# Review of a minibinder against a nuclear transport factor 2 family protein

The target was a nuclear transport factor 2 family protein from Fodinicola feengrottensis.

Target sequence: MTDTTVITRMLFAIDALDWATVRKCLADQVELDYTSLFGGEPQTIAADTLLEQWSGLLPGFDATQHLTGPVVETADDRIETHVRAVHVLGDEVWGVHGHYVADLRDDRICALTLRLFYQDGNRDLPAAALERAKNLATTLNQPKRRRACLLIPGG

Starting minibinder: NLSPAEQAEALKEYMRDGGEDPQATFFALLDIILALEKELQNGEIDKEEYEKIADELIEEFREFMRARN

This is the structural model for those sequences.
Amino acid sequence: MTDTTVITRMLFAIDALDWATVRKCLADQVELDYTSLFGGEPQTIAADTLLEQWSGLLPGFDATQHLTGPVVETADDRIETHVRAVHVLGDEVWGVHGHYVADLRDDRICALTLRLFYQDGNRDLPAAALERAKNLATTLNQPKRRRACLLIPGG
Amino acid sequence: NLSPAEQAEALKEYMRDGGEDPQATFFALLDIILALEKELQNGEIDKEEYEKIADELIEEFREFMRARN
């Protein structure tokens, strides 16, 4: 029986910045297709590399929340769900609204596709979050600050 | 292999030349920033150098994405 919960468990863990749980949801190599959002071509990337990349961006937001609809199995080892992903930084938000398709191998995600419907809010927020995350890194000359995974406004 | 600073220059050139793969560009940007952070943590570059390289790279990416909209 296909594990239809793996994508929702991963998204919840992403929003909590719980990289250990995210890693368990991923195969060792992941085909990532966010081309509907960014353009370009799909990439195959090691899960550990992807986690490093996400960990360099997502803490730059004050919060993220990926809400899904019901997850359905649409083919052998393929699950799909709607997604509304909000990203918060200060008083600004960036919303990504679409559809996820995930292919599974041994109940782990080995391909993840975003089919974008639309975006709203401030589309510069990914760059702003990178700046914020970079500035957090430059505070290493100060006592280390810990960002609790539960400091999500309204969440 | 290129240093993170050299990778940043190559990626900026790619973006200025109208590079064809924005997804790969975005994830390469993340990888380079992380590598620069490691260099800063290891004392291989100082804060001014880190900020200059990272800020220029991020600004180039903003321009790259605006041009594609």
């Amino acid at each position: 029986m296909t594990d239809t919960t793996v994508i929702t468990r991963m998204l919840f863990a992403i929003d909590a910045l719980d990289w250990a749980t995210v890693r368990k949801c991923l195969a060792d190599q992941v085909e990532l297709d966010y081309t509907s959002l960014f353009g370009g071509e799909p990439q195959t990337i090691a899960a550990d590399t992807l986690l490093e990349q996400w960990s360099g961006l997502l803490p730059g937001f004050d919060a993220t929340q990926h809400l899904t609809g019901p997850v359905v199995e649409t083919a052998d080892d393929r699950i799909e769900t709607h997604v509304r992903a909000v990203h918060v930084l200060g008083d600004e938000v960036w919303g990504v609204h679409g559809h996820y398709v995930a292919d599974l191998r041994d109940d782990r995600i080995c391909a993840l596709t975003l089919r974008l419907f639309y975006q709203d809010g401030n589309r510069d927020l990914p760059a702003a979050a990178l700046e914020r995350a970079k500035n957090l890194a430059t505070t290493l000359n100060q006592p280390k600050r810990r960002r609790a995974c539960l400091l999500i406004p309204g969440g | 292999n290129l240093s993170p600073a050299e990778q940043a220059e190559a990626l900026k050139e790619y973006m200025r030349d109208g590079g064809e793969d924005p997804q790969a560009t975005f994830f390469a940007l993340l990888d380079i920033i992380l590598a620069l952070e490691k260099e800063l943590q290891n004392g291989e570059i100082d804060k001014e150098e880190y900020e200059k390289i990272a800020d220029e790279l991020i600004e180039e990416f903003r321009e790259f994405m605006r041009a594609r909209n």

Every structure and outcome here was predicted by computer, and none was tested experimentally.

Round 1. Changing binder Pro22 to Gln and Arg62 to Tyr made the design rank far lower than the start. Pro22, early in the second helix, had rested against target Phe38 and Gly39. Arg62, in the third helix, had formed salt bridges with target Asp124 and Glu131, which a neutral tyrosine cannot do. The variant could not be placed reliably on the target, and neither substitution could be blamed alone.

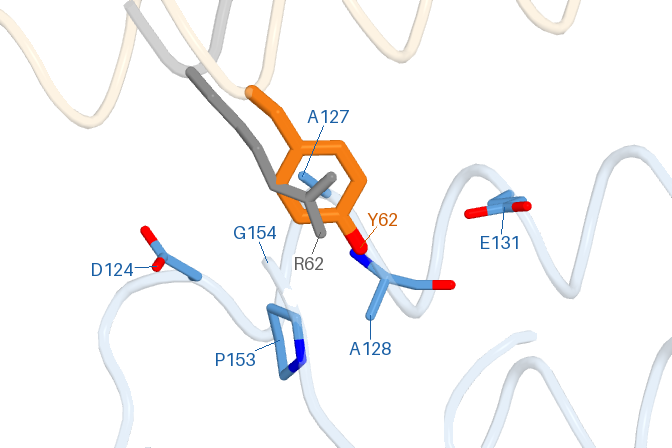
Binder Arg62 to Tyr near target Asp124, Ala127 and Glu131, with the old side chain gray, the new one orange and target residues blue. Dashes in these pictures mark polar contacts in a single prediction; only those that persist from model to model count as bonds in the text.

Round 2. With binder Asp21 changed to Asn and Asn69 to Gln, the design outperformed the start in silico by a wide margin. Loop residue 21 kept its hydrogen bond to the backbone of target Glu41, and binder Gln23 gained one to target Gln43. Gln69, at the binder's end, only grazed target Arg123. Removing a negative charge beside the target's Glu41 may have eased repulsion, but the substitutions were not tested separately. Both were carried into the new running best.

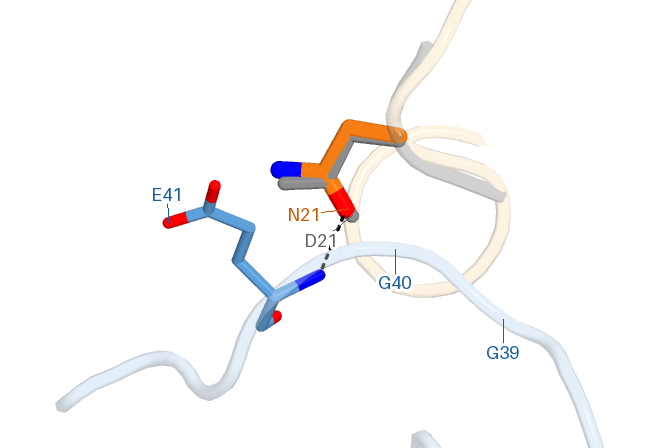
Binder Asp21 to Asn beside target Gly39, Gly40 and Glu41.

Round 3. Binder Ile58 to Val ranked far below the running best. From the third helix, isoleucine had reached target Ala127, Leu130, Glu131 and Lys134, whereas valine met only Ala127 and Leu130. Being one carbon smaller, it probably left the space against this target helix underfilled.

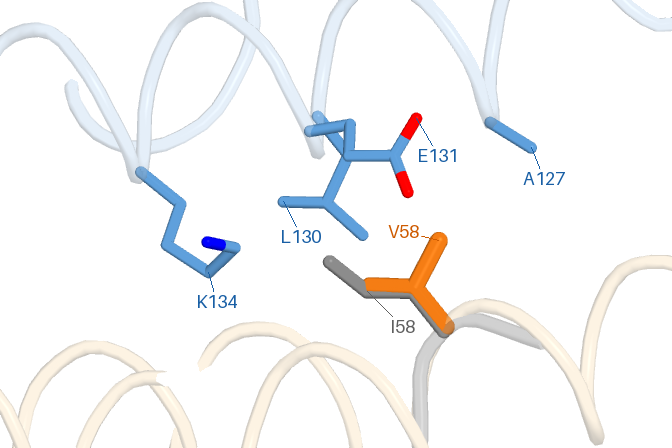
Binder Ile58 to Val facing target Ala127, Leu130, Glu131 and Lys134.

Round 4. Substituting binder Leu30 to Gln was expected to hurt badly. Glutamine kept this second-helix position against target Gln53 and Leu130 and added a hydrogen bond to the Gln53 backbone. Nearby contacts shifted, with binder Gln23 losing its hold on target Phe38 and Gln43. The new bond probably could not repay the cost of putting a polar amide among hydrophobic neighbours.

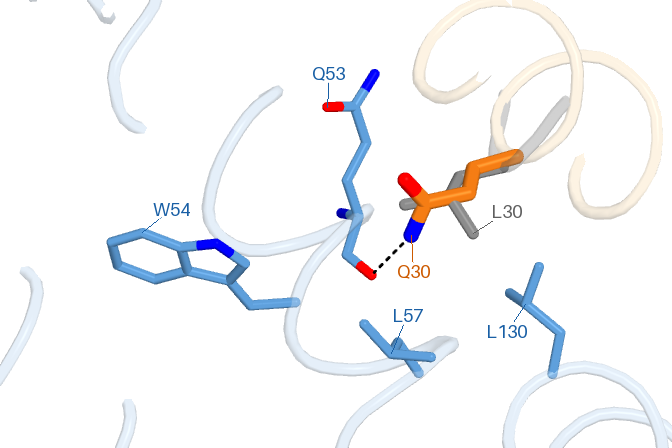
Binder Leu30 to Gln among target Gln53, Trp54, Leu57 and Leu130.

Round 5. Binder Phe27 to Arg underperformed severely in silico. The ring, on the second helix, had nestled against target Leu32, Ile45, Leu50 and Gln53, and with arginine no dependable binding arrangement emerged. This largely nonpolar patch was presumably a poor place to bury a charge.

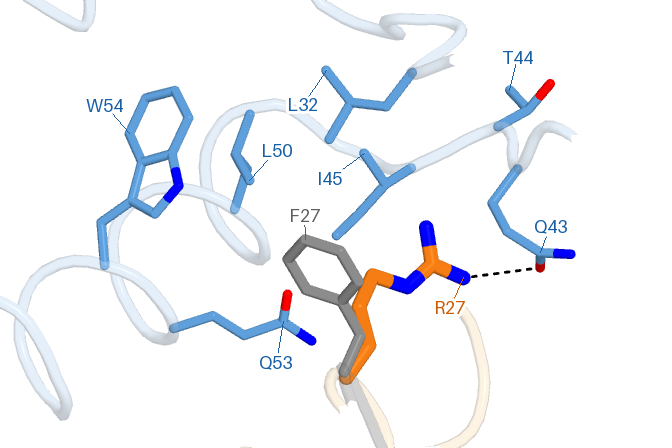
Binder Phe27 to Arg near target Leu32, Ile45, Leu50 and Gln53.

Round 6. The design ranked lower when binder Asp31 was changed to Ser. Both residues hydrogen-bonded to target Gln53 from the second helix, but only aspartate also lay snugly against it. Its greater reach and charge may have suited the glutamine better, and contacts gained by binder Phe27 and Leu30 did not compensate.

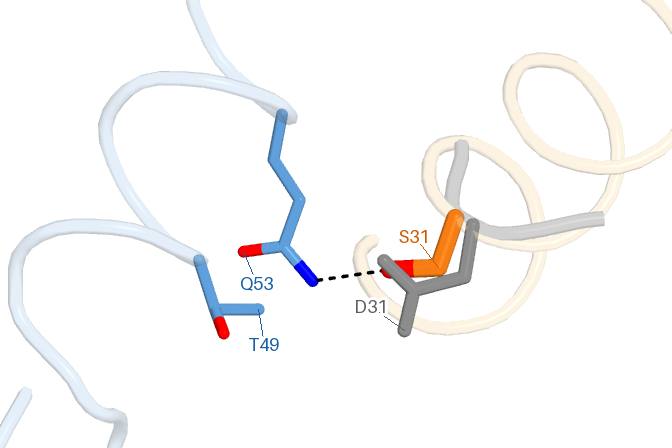
Binder Asp31 to Ser beside target Thr49 and Gln53.

Round 7. Binder Pro22 to Asn ranked far lower than the running best. Proline's fit against target Phe38 and Gly39 gave way to an uncertain placement of the binder, as in round 1. This time the loss of proline was isolated, suggesting that its rigid, nonpolar ring both steadied the start of the helix and suited the target's aromatic side chain.

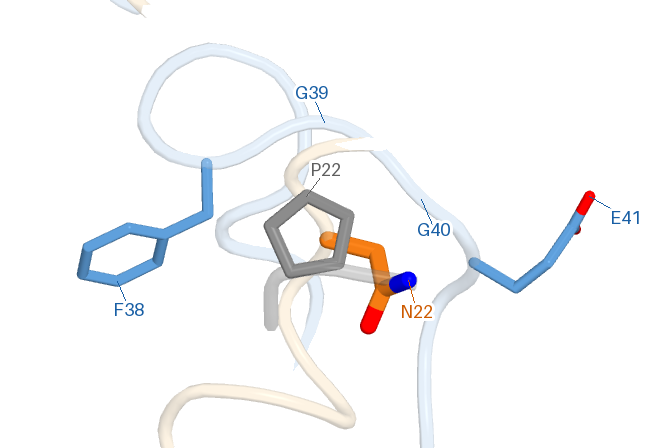
Binder Pro22 to Asn next to target Phe38, Gly39, Gly40 and Glu41.

Round 8. Changing binder Met65 to Leu was expected to hurt substantially. Methionine, late in the third helix, had only brushed target Phe38, and leucine made no lasting contact. Binder Gln23 also lost touch with Phe38, while binder Arg66 gained a salt bridge to target Asp124. These small shifts did not readily explain so large a drop.

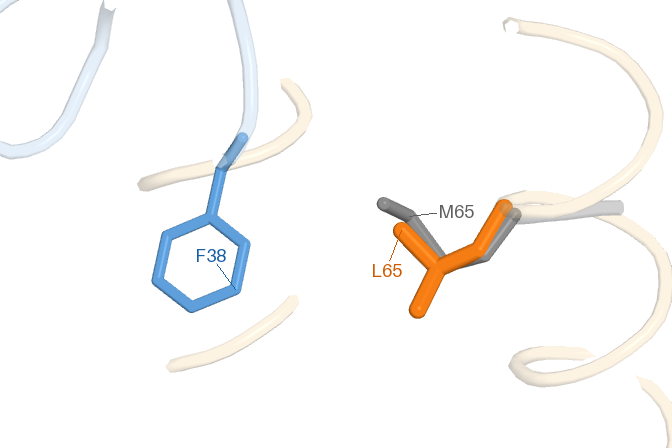
Binder Met65 to Leu near target Phe38.

Round 9. Binder Leu40 to Tyr ranked higher and joined the running best. Both side chains lay against target Thr138 from the far end of the second helix. A broad ring with a hydroxyl may have suited this partly polar surface, although no new contact accounted for the gain. Binder Ile58 even lost touch with target Lys134, so that contact appeared dispensable.

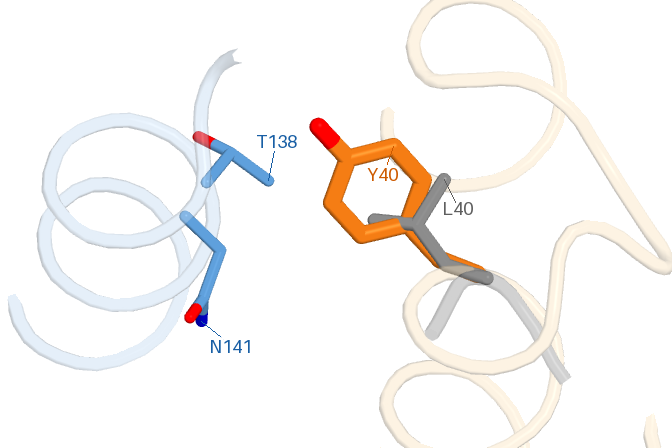
Binder Leu40 to Tyr near target Thr138 and Asn141.

Round 10. The substitution of binder Leu30 to Ile outperformed the running best in silico and was kept. Isoleucine retained target Gln53 and Leu130 and added Gly56 and Leu57. Around it, binder Phe26 reached target Pro126, binder Ile33 met target Lys134, and binder Leu34 met target Gly56. Together with the glutamine result, this suggested a site that preferred a nonpolar side chain, with branching near the backbone giving the closer fit.

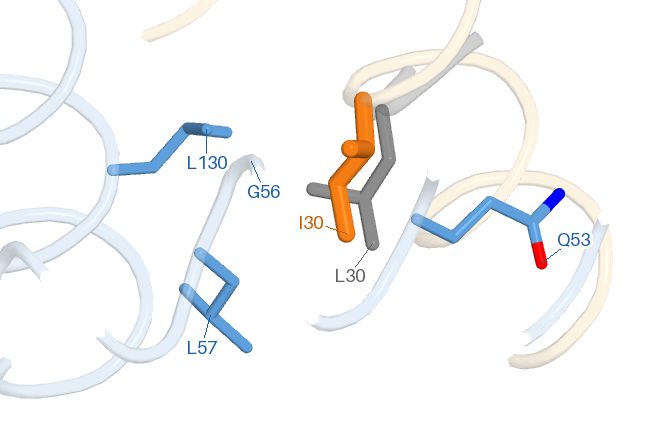
Binder Leu30 to Ile among target Gln53, Gly56, Leu57 and Leu130.

Round 11. Binder Glu39 to Gln left the ranking essentially unchanged and was not kept. Neither residue engaged the target consistently from this spot on the second helix, which probably explained why the charge mattered little.

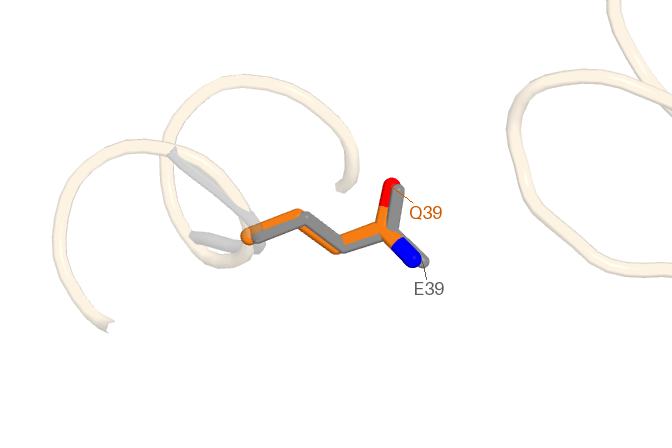
Binder Glu39 to Gln, with no target residue close enough to be drawn.

Round 12. Together, binder Leu34 to Ile and Glu37 to Val were expected neither to help nor to hurt, and were set aside. On the second helix, position 34 still touched target Glu52 and Gly56, and position 37 still touched target Ala137. Binder Tyr50 gained a hydrogen bond to the backbone of target Lys134, while binder Ile30 lost contact with target Gly56, perhaps an even trade.

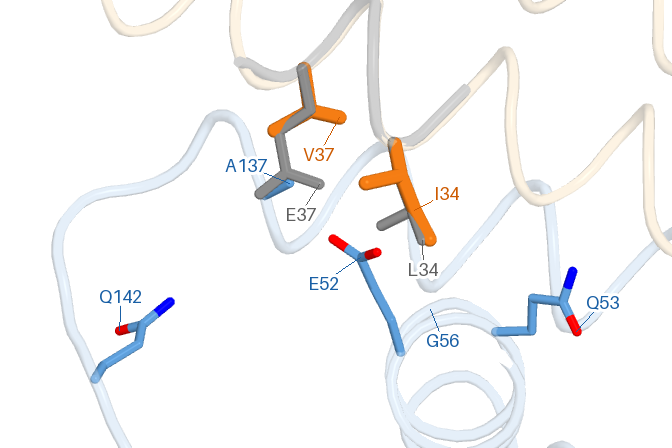
Binder Leu34 to Ile and Glu37 to Val near target Glu52, Gly56 and Ala137.

Round 13. Changing binder Lys38 to Arg and Lys47 to Arg produced a design that ranked level with the running best, which stayed in place. Arg38, on the second helix, formed a salt bridge with target Glu52 where lysine had made no stable contact. Arg47, on the third, stayed against target Thr138 and added a hydrogen bond to its backbone. Such bonds probably gained little because water competed for the same groups.

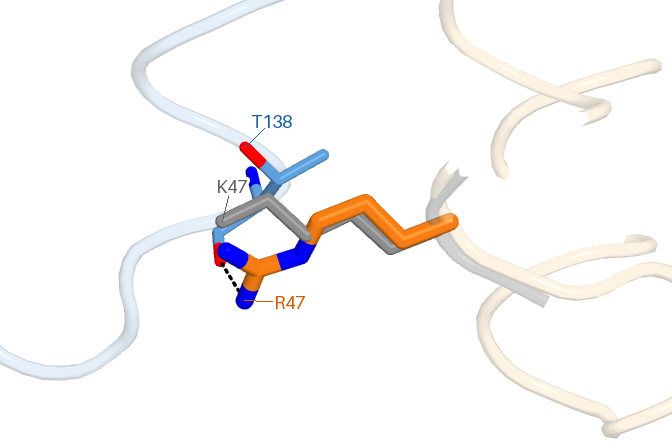
Binder Lys47 to Arg beside target Thr138.

Round 14. With binder Asn21 changed to His and Ile58 to Met, the design underperformed heavily in silico. Asn21 had hydrogen-bonded to the target's Glu41 backbone, and Ile58 had sat against target Ala127, Leu130 and Glu131. The variant's position on the target was too uncertain to interpret. Either a bulkier ring in the loop or a longer, more flexible chain on the helix could have spoiled the fit.

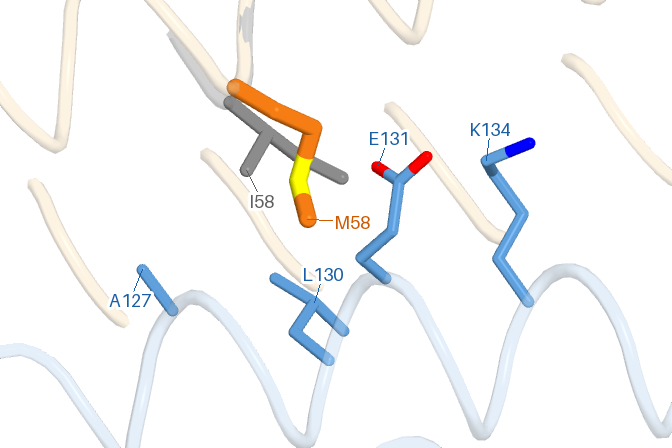
Binder Ile58 to Met facing target Ala127, Leu130, Glu131 and Lys134.

Round 15. On its own, binder Glu37 to Val ranked about the same as the running best and was not adopted. Valine touched target Ala137 as glutamate had. The bond from binder Tyr50 to the target's Lys134 backbone reappeared, while binder Leu34 lost contact with target Gly56. Position 37 seemed to accept either a charged or a small nonpolar side chain.

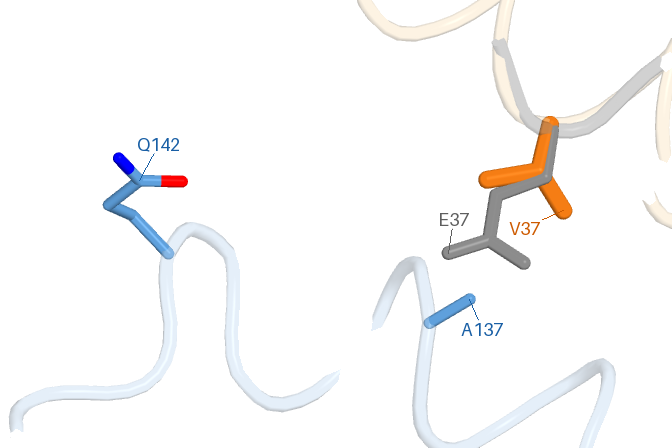
Binder Glu37 to Val near target Ala137 and Gln142.

Round 16. Reverting binder Asn21 to Asp and Ile30 to Leu was expected to hurt. Aspartate kept the backbone hydrogen bond but restored a negative charge beside target Glu41. Leucine gave up target Gly56 and Leu57, and binder Phe26, Phe27 and Ile33 lost contact with target Pro126, Leu50 and Lys134, respectively. The result agreed with rounds 2 and 10 without separating the two effects.

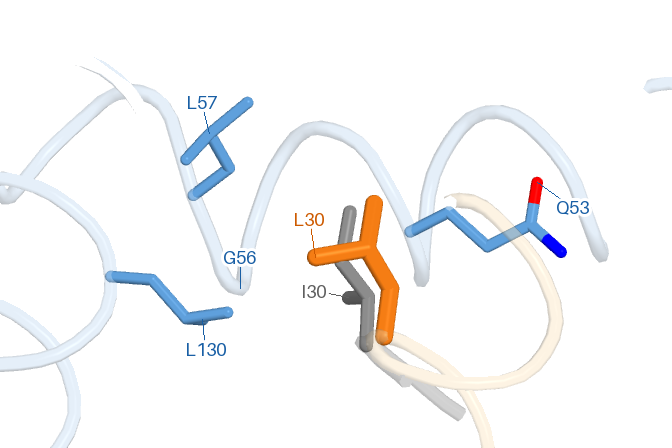
Binder Ile30 to Leu among target Gln53, Gly56, Leu57 and Leu130.

The best design overall came from round 10 and carried Asp21 to Asn, Leu30 to Ile, Leu40 to Tyr and Asn69 to Gln. It ranked far higher than the start, with a confidently predicted interface.

Final minibinder: NLSPAEQAEALKEYMRDGGENPQATFFALIDIILALEKEYQNGEIDKEEYEKIADELIEEFREFMRARQ

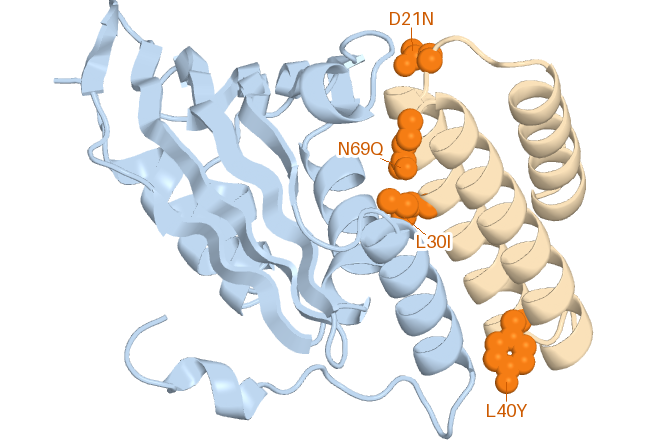
The whole final complex, with the target pale blue, the binder pale orange and side chains that differ from the start as orange spheres.

The predictions favored a closely fitted nonpolar centre on the binder: Pro22 against target Phe38, Phe27 against target Leu32 and Leu50, Ile30 between target Leu57 and Leu130, and Ile58 along target Ala127 and Leu130. Binder Phe26, against target Phe38 and Leu57, and Gln23, bonded to the target backbone at Leu32, Tyr34, Thr35 and Gly39, also carried the interface but were never substituted.

Around that centre, the predictions favored binder Asp31 beside target Gln53, Tyr40 over target Thr138, and Met65 rather than leucine. Support for a neutral Asn21, and for Arg62 facing target Asp124 and Glu131, came only from paired substitutions. Changes at binder positions 34, 37, 38, 39 and 47 made little difference. The predictions argued most strongly against shrinking Ile58, swapping out Met65, or putting polar or charged side chains at binder positions 22, 27 and 30, even where one offered an extra hydrogen bond.